Student: A histidine sits among the strands of this site, with a leucine and a phenylalanine nearby. The target is an OmpA family protein from Flavobacterium sp., possibly just one domain, and the binder is a nanobody, numbered sequentially rather than by an antibody scheme.

Target: MLRKISILFILICGVELSAQEQISFYFDSNKFELNKKETNKLNQWILTNNNNKIVAIHGFTDEDGTTGFNDTLARKRVDFVYGIVKDQIKIRDDFKTLSFGEKFQQSANKAENRKVTVYY

Starting binder: QVQLQESGGGLVQPGGSLRLSCAASGDISKISAEGWYRQAPGHQRELVAVKDTFFITMYTESVKGRFTISRDNARKMVYLQMNSLKPEDTAVYYCNAQRSKYKHGSFDDYDYWGQGTQVTVSS

A model of the two together, with the target as the first chain:
């Protein structure tokens, strides 16, 4: 009498576990430099992540102002954050920057759209 | 420089599907991201989807789960698969490519745009 042992393999969908780490830093209206609070946040992140490599930095604005102004502001925000990190954390060889200006509003709260997001 | 040509727009009923295509030509070696934007009458141009040459893919909230951006590197093509279309998706859709020059000693983001393709969702 052969007893069939049913091994239940739960096939979990092949979920890719390579989730990209990210952190955002927020700016005051029309500012391309971080205030002291956000600069301290960035410096603390650097200290705890010096073994990581930065893959990308994205820049954003809220919807206020002209498209031309906001395109420039988003780039300047990226440049500011990059200027702080470039000599303190390794930058990956395929590193990219993107600037969206106001064309990507991710929150109804304007303050949450005035940001730079670092991917690592 | 880079030239972008969209195709695949048209008229479709609500709930329908379309696939937009963007052919890129010229010096594409320094393109760091490709995306789709749209502009409805009376509205500003907005991001729909963007994909960089790394893993980062972003969608505007209103299209998540319905639209998928994808890329064929061999053919230099970017696609936007649009499923479960709604009247609110009616717009001119633009292909976009963005350069980044950081590894050559400067940051210089530069956008290239296609001429757009019309998508109309109505009964």
């Amino acid at each position: 009498m052969l007893r069939k042992i049913s091994i239940l393999f739960i096939l979990i969908c092949g979920v890719e576990l390579s989730a990209q780490e990210q952190i955002s830093f927020y700016f005051d209206s029309n500012k391309f430099e971080l205030n002291k609070k956000e600069t301290n946040k960035l410096n603390q992140w650097i200290l705890t992540n010096n073994n990581n490599k930065i893959v990308a930095i994205h820049g954003f604005t809220d919807e206020d102002g002209t498209t031309g102004f906001n395109d420039t502001l988003a780039r300047k925000r990226v440049d500011f954050v990059y200027g702080i990190v470039k000599d303190q954390i390794k930058i990956r060889d395929d590193f990219k920057t993107l600037s969206f200006g106001e064309k990507f509003q991710q929150s109804a709260n304007k303050a949450e759209n005035r940001k730079v997001t670092v991917y690592y | 420089q880079v030239q972008l040509q969209e195709s695949g727009g048209g008229l479709v009923q609500p709930g329908g599907s379309l696939r937009l295509s963007c052919a890129a030509s010229g010096d594409i070696s320094k393109i760091s991201a490709e995306g789709w934007y749209r502009q409805a009458p009376g509205h500003q141009r907005e991001l729909v989807a963007v994909k960089d040459t790394f893993f980062i893919t972003m969608y505007t909230e209103s299209v998540k789960g319905r639209f998928t951006i994808s890329r064929d590197n061999a053919r230099k093509m970017v696609y936007l698969q649009m499923n479960s279309l709604k009247p609110e998706d009616t717009a001119v859709y633009y292909c976009n490519a963005q350069r980044s020059k950081y590894k050559h000693g400067s940051f210089d983001d530069y956008d290239y745009w296609g001429q757009g393709t019309q998508v109309t969702v109505s009964s």

How should I read your answers?

Tutor: Every structure and every verdict on binding here is a computed prediction, and none is a measurement.

Student: Is the binder improved by Q98→V, in CDR3?

Tutor: It appears not; predicted binding worsens. The binder's Q98 rests against target L98 and hydrogen-bonds to the backbone of target S99. Valine keeps the nonpolar contact but cannot make that bond, which probably explains the drop. Binder D109 also loses its contacts with target R75 and S99. The starting design remains the incumbent, the best so far.

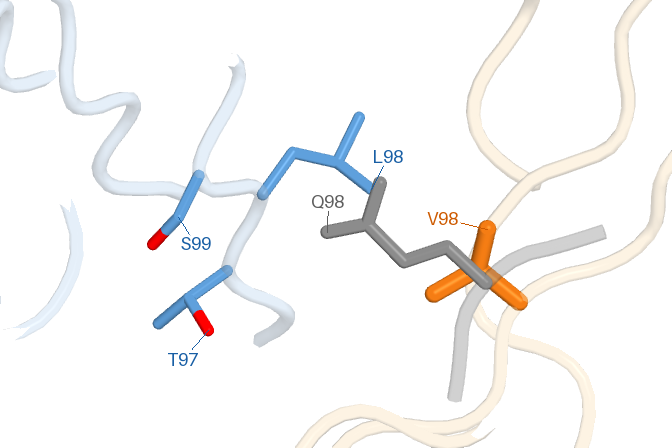
Q98→V beside target T97, L98 and S99, with the old side chain gray, the new one orange and target residues blue. These views use one predicted model apiece and draw its polar contacts as dashes; some don't hold up in repeat predictions, and the text doesn't count them.

Student: Is D52→E, in CDR2, an upgrade or a downgrade?

Tutor: A predicted upgrade. Aspartate only grazes target H58 and L98, whereas glutamate hydrogen-bonds to H58 and lies against it, K96 and L98. The extra methylene seems to bring the carboxylate within reach of the histidine. Binder M58 also meets H58 now, although binder F54 leaves target V55 and R92. E52 is carried forward.

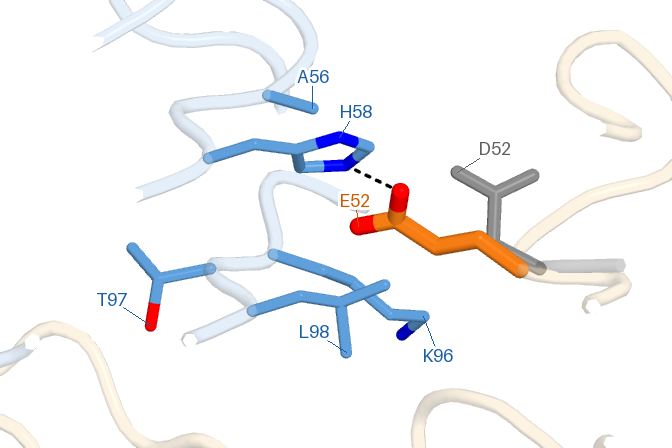
D52→E with target A56, H58, K96, T97 and L98.

Student: What happens to binding if we go with S32→A, in CDR1?

Tutor: It is predicted to improve. Both residues sit against target K96, and the only change elsewhere is that binder D109 slips away from target R75, so the contacts don't explain the gain. Perhaps a methyl group suits the lysine's hydrocarbon stem better than a hydroxyl does. A32 joins the incumbent.

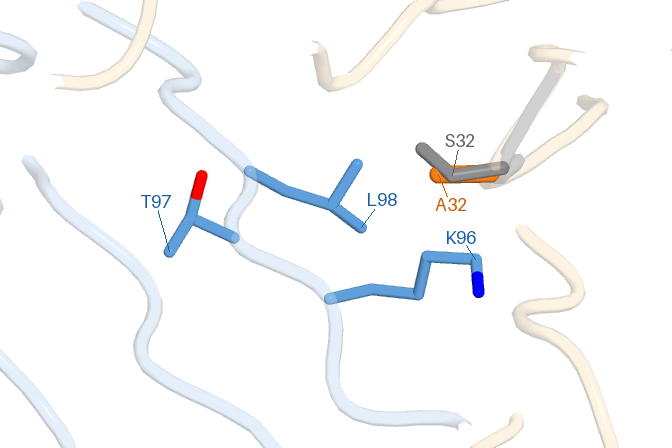
S32→A next to target K96, T97 and L98.

Student: Can I order E52→F/F54→K/S106→H without worrying about losing binding?

Tutor: No, binding is expected to drop sharply. In CDR2, F52 covers target A56, H58, K96 and L98 but gives up the hydrogen bond to H58, while K54 loses the contact that F54 has with target D94. In CDR3, H106 reaches target D79, where serine has no lasting partner. I suspect the lost bond, but this trial cannot separate the three substitutions, and none is kept.

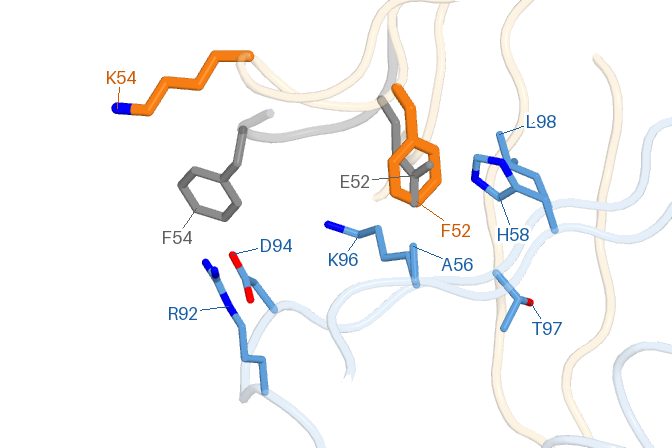
E52→F/F54→K amid target residues including H58, D94, K96 and L98.

Student: Does M58→L/Q98→I/S100→N leave binding intact?

Tutor: No, it badly impairs modelled binding. In CDR2, L58 still touches target F100 and F104 but lacks methionine's contact with H58. In CDR3, I98 loses the bond to the backbone of target S99, and N100 keeps serine's bond to the backbone of target T97 but not the one to its side chain. Each substitution removes something, so the blame may be shared. The incumbent stays.

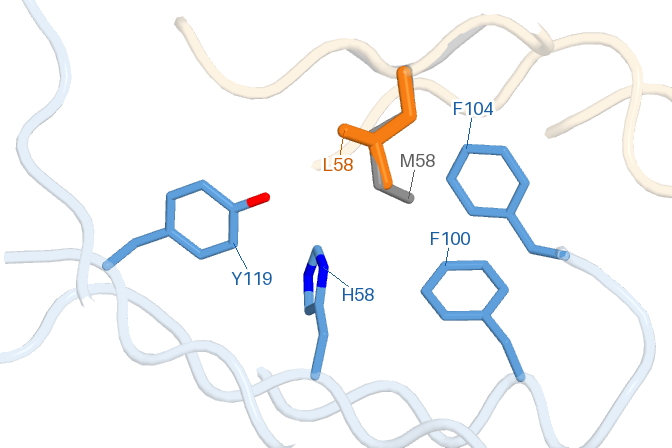
M58→L with target H58, F100, F104 and Y119.

Student: Would you expect Q98→W to loosen the binder's hold?

Tutor: Yes, the predicted hold loosens greatly. Tryptophan still meets target L98, but the bond to S99 goes and the binder shifts position. In the framework, L47 loses its backbone hydrogen bond with target K103, and W113 loses contact with that same lysine. Valine, isoleucine and tryptophan all preserve contact with L98, so glutamine's hydrogen bond looks like the missing ingredient, with bulk perhaps adding to the damage here. Q98 stays.

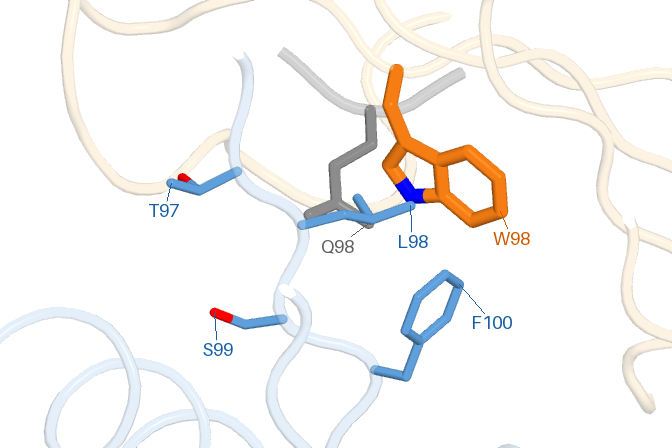
Q98→W beside target T97, L98, S99 and F100.

Student: Is the binder improved by K30→S/F107→A?

Tutor: It appears not; predicted binding hardly changes. Position 30, in CDR1, has no lasting target contact with either side chain. In CDR3, F107 leans on target Y82 and T97, and alanine reaches neither. Binder Y102 picks up a contact with T97, which may compensate. The pair is not adopted.

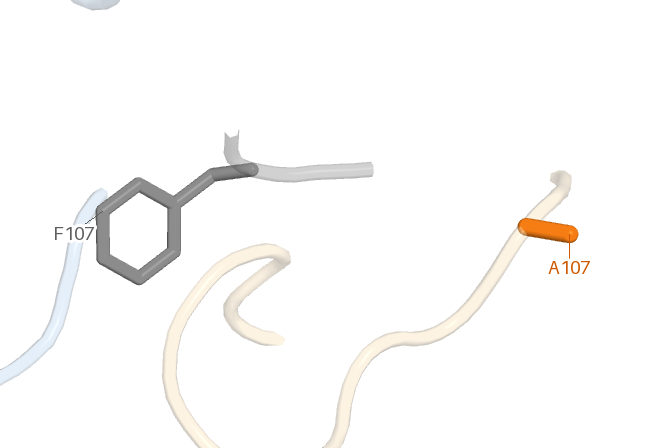
F107→A, with the old binder laid onto the new pose and no target residue close enough to draw.

Student: Is K30→S alone an upgrade or a downgrade?

Tutor: Neither; it is computed to be a sideways move. Lysine and serine both stay clear of the target, and no other contact changes, so the positive charge seems dispensable. The incumbent keeps K30.

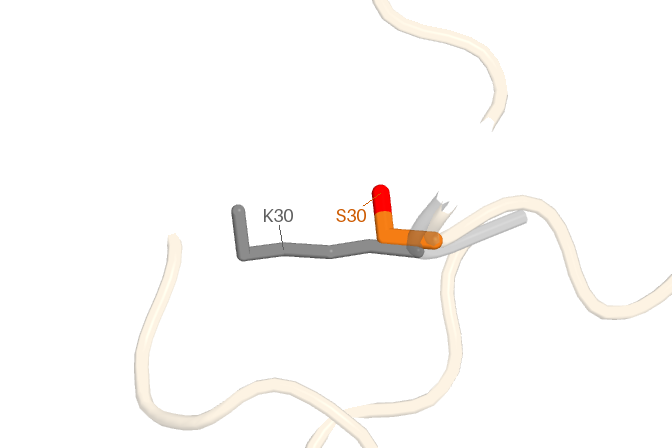
K30→S, with no target residue near enough to show.

Student: And what happens with F107→A alone?

Tutor: Nothing really; predicted binding is roughly unchanged. The ring's contacts with target Y82 and T97 disappear, while binder Y102 again meets T97 and binder D109 meets target R75. The binder's own K103 also comes near target K96, a like charge. Gains and losses may cancel, which suggests that a large aromatic at an interface need not be essential. The incumbent is unchanged.

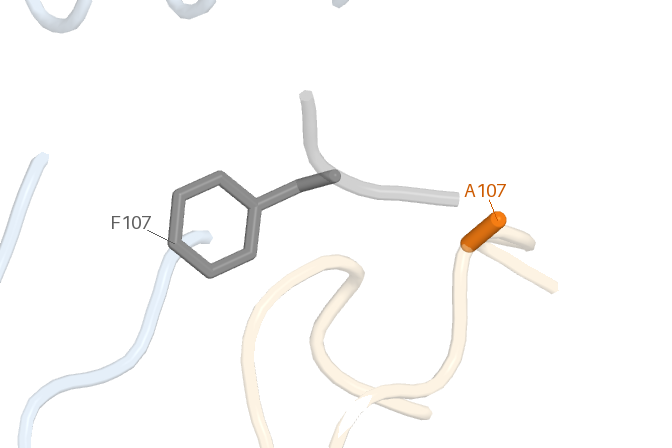
F107→A, with the old binder superimposed on the new pose and no target residue within drawing range.

Student: Can I order E52→N/F54→Y and count on keeping binding?

Tutor: No, predicted binding falls steeply. In the incumbent, E52 bonds to target H58 and touches L98, while F54 touches target D94. The variant cannot be placed reliably on the target, so there are no new contacts to read. Asparagine is shorter than glutamate and uncharged, and may serve H58 poorly, but the tyrosine could contribute too. Neither is kept.

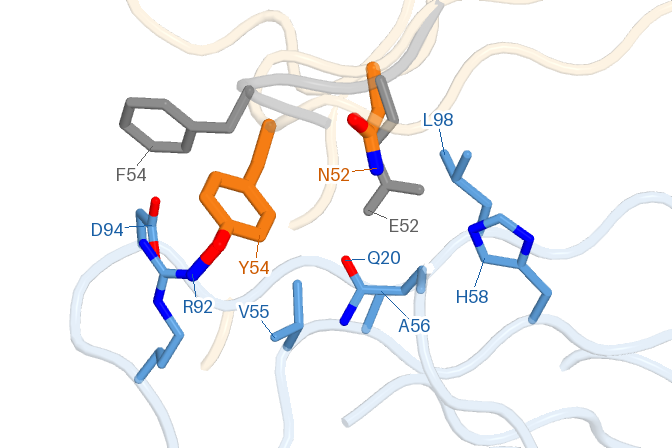
E52→N/F54→Y with target residues including V55, H58, R92, D94 and L98.

Student: Does A32→W leave binding intact?

Tutor: No, it is predicted to impair binding. Tryptophan keeps alanine's contact with target K96 and adds L98, and binder F55 gains target A56 and Y119. Those additions don't account for a loss. Since alanine fares better than both serine and tryptophan, I infer that this spot prefers something small and nonpolar. A32 stays.

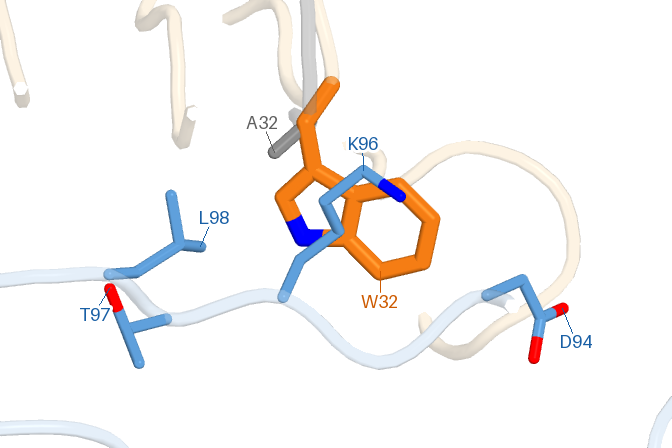
A32→W near target D94, K96, T97 and L98.

Student: Would you expect D109→V, in CDR3, to loosen the hold?

Tutor: Yes, the modelled hold becomes far looser. Aspartate only brushes target R75, T97 and S99; valine settles against R75, and binder F107 gains target V78. The contacts alone don't explain so large a fall. A carboxylate may be useful near an arginine and two hydroxyls even without a persistent bond, and valine offers neither charge nor polarity. D109 is retained.

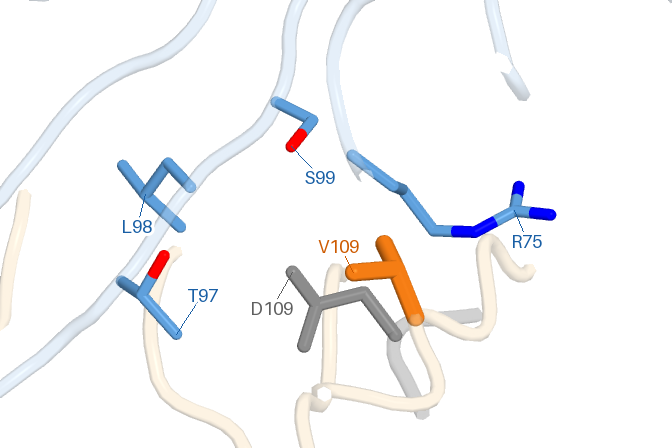
D109→V with target R75, T97, L98 and S99.

Student: Is the binder improved by E52→W?

Tutor: It appears not; predicted binding is far worse. Where glutamate bonds to target H58 and rests on L98, the tryptophan variant yields no trustworthy arrangement of the complex. This substitution comes alone, so it points directly to position 52. Taken together, the variants suggest a need for glutamate's reach and hydrogen-bonding tip, which neither shorter nor aromatic side chains supply. E52 stays.

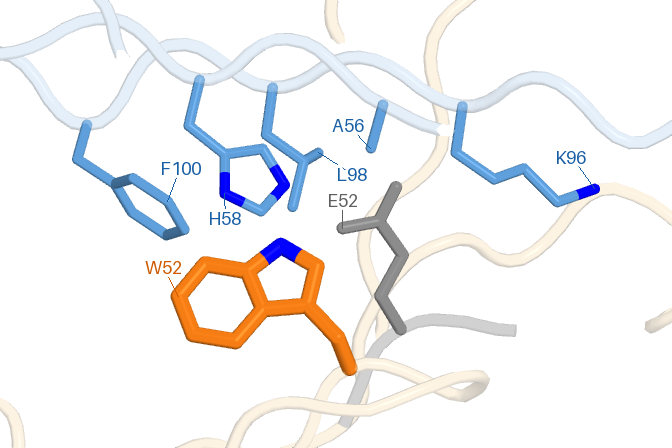
E52→W among target A56, H58, K96, L98 and F100.

Student: Is I56→L/F107→G an upgrade or a downgrade?

Tutor: An upgrade, by prediction. In CDR2, L56 keeps isoleucine's contact with target Y119 but leaves H58, and in CDR3, G107 gives up target Y82 and T97. The gains appear elsewhere in CDR2: E52 lies against target K96, the backbone of T53 hydrogen-bonds to K96, and F55 meets target A56. That loop may be seating better, though neither substitution is tested alone. Both enter the incumbent.

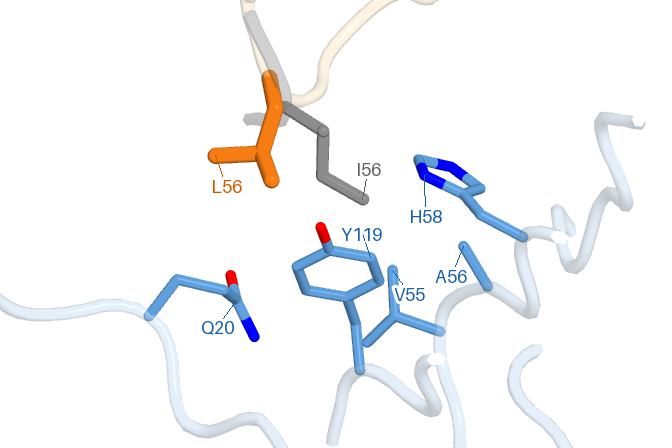
I56→L with target Q20, V55, A56, H58 and Y119.

Student: What happens if we go with K30→S/F54→D/G107→A?

Tutor: Computed binding improves. None of these positions holds a lasting contact with the target before or after, so the contacts offer no explanation. The binder becomes more negative, which might suit a site bearing R75, K96 and K103, or its loops may favor a different shape. K30→S alone makes little difference in the earlier trial, but credit here cannot be assigned. All three are kept.

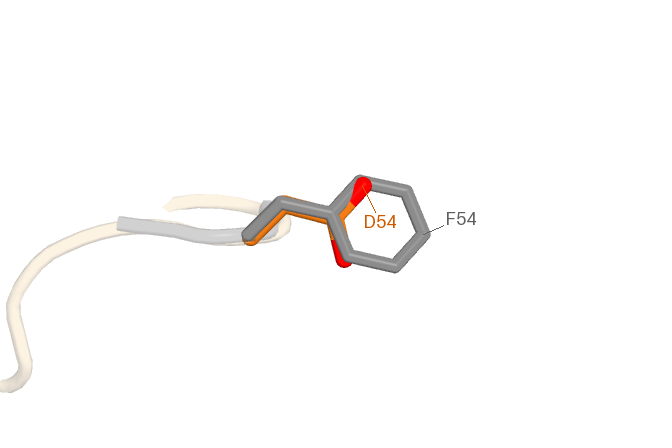
F54→D, with no target residue close enough to appear.

Student: Which design comes out best overall?

Tutor: This last incumbent, which carries K30→S/S32→A/D52→E/F54→D/I56→L/F107→A relative to the start. It is predicted to bind far better, and its interface is modelled with confidence.

Final binder: QVQLQESGGGLVQPGGSLRLSCAASGDISSIAAEGWYRQAPGHQRELVAVKETDFLTMYTESVKGRFTISRDNARKMVYLQMNSLKPEDTAVYYCNAQRSKYKHGSADDYDYWGQGTQVTVSS

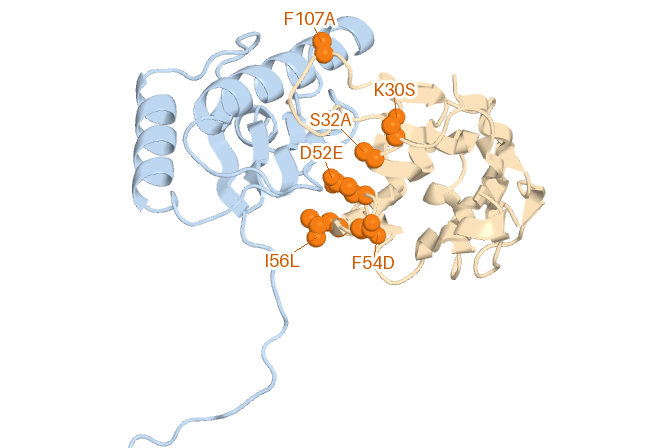
The whole final complex, with the target pale blue, the binder pale orange and side chains that differ from the start as orange spheres.

Student: So what does this target want from a binder?

Tutor: The predictions favor well-placed hydrogen bonds along its strands. The best supported are glutamate at binder position 52, reaching target H58, and glutamine at 98, reaching the backbone of target S99. Binder S100 bonds to target T97, though its role is never isolated. They also favor a small nonpolar residue at 32, against target K96, and aspartate at 109, near target R75.

Around these, the modelled interface is largely nonpolar. Binder L47, V50 and M58 cover target F100, binder F55 and L56 meet target Y119, and framework Y37 and W113 rest on target K103, although most of those positions go untested. Binder positions 30, 54 and 107 can do without their original large side chains.

The predictions disfavor shorter or aromatic residues at 52, hydrophobic replacements at 98 or 109, and bulk at 32. At this site, extra packing is not expected to make up for the loss of a well-placed polar group.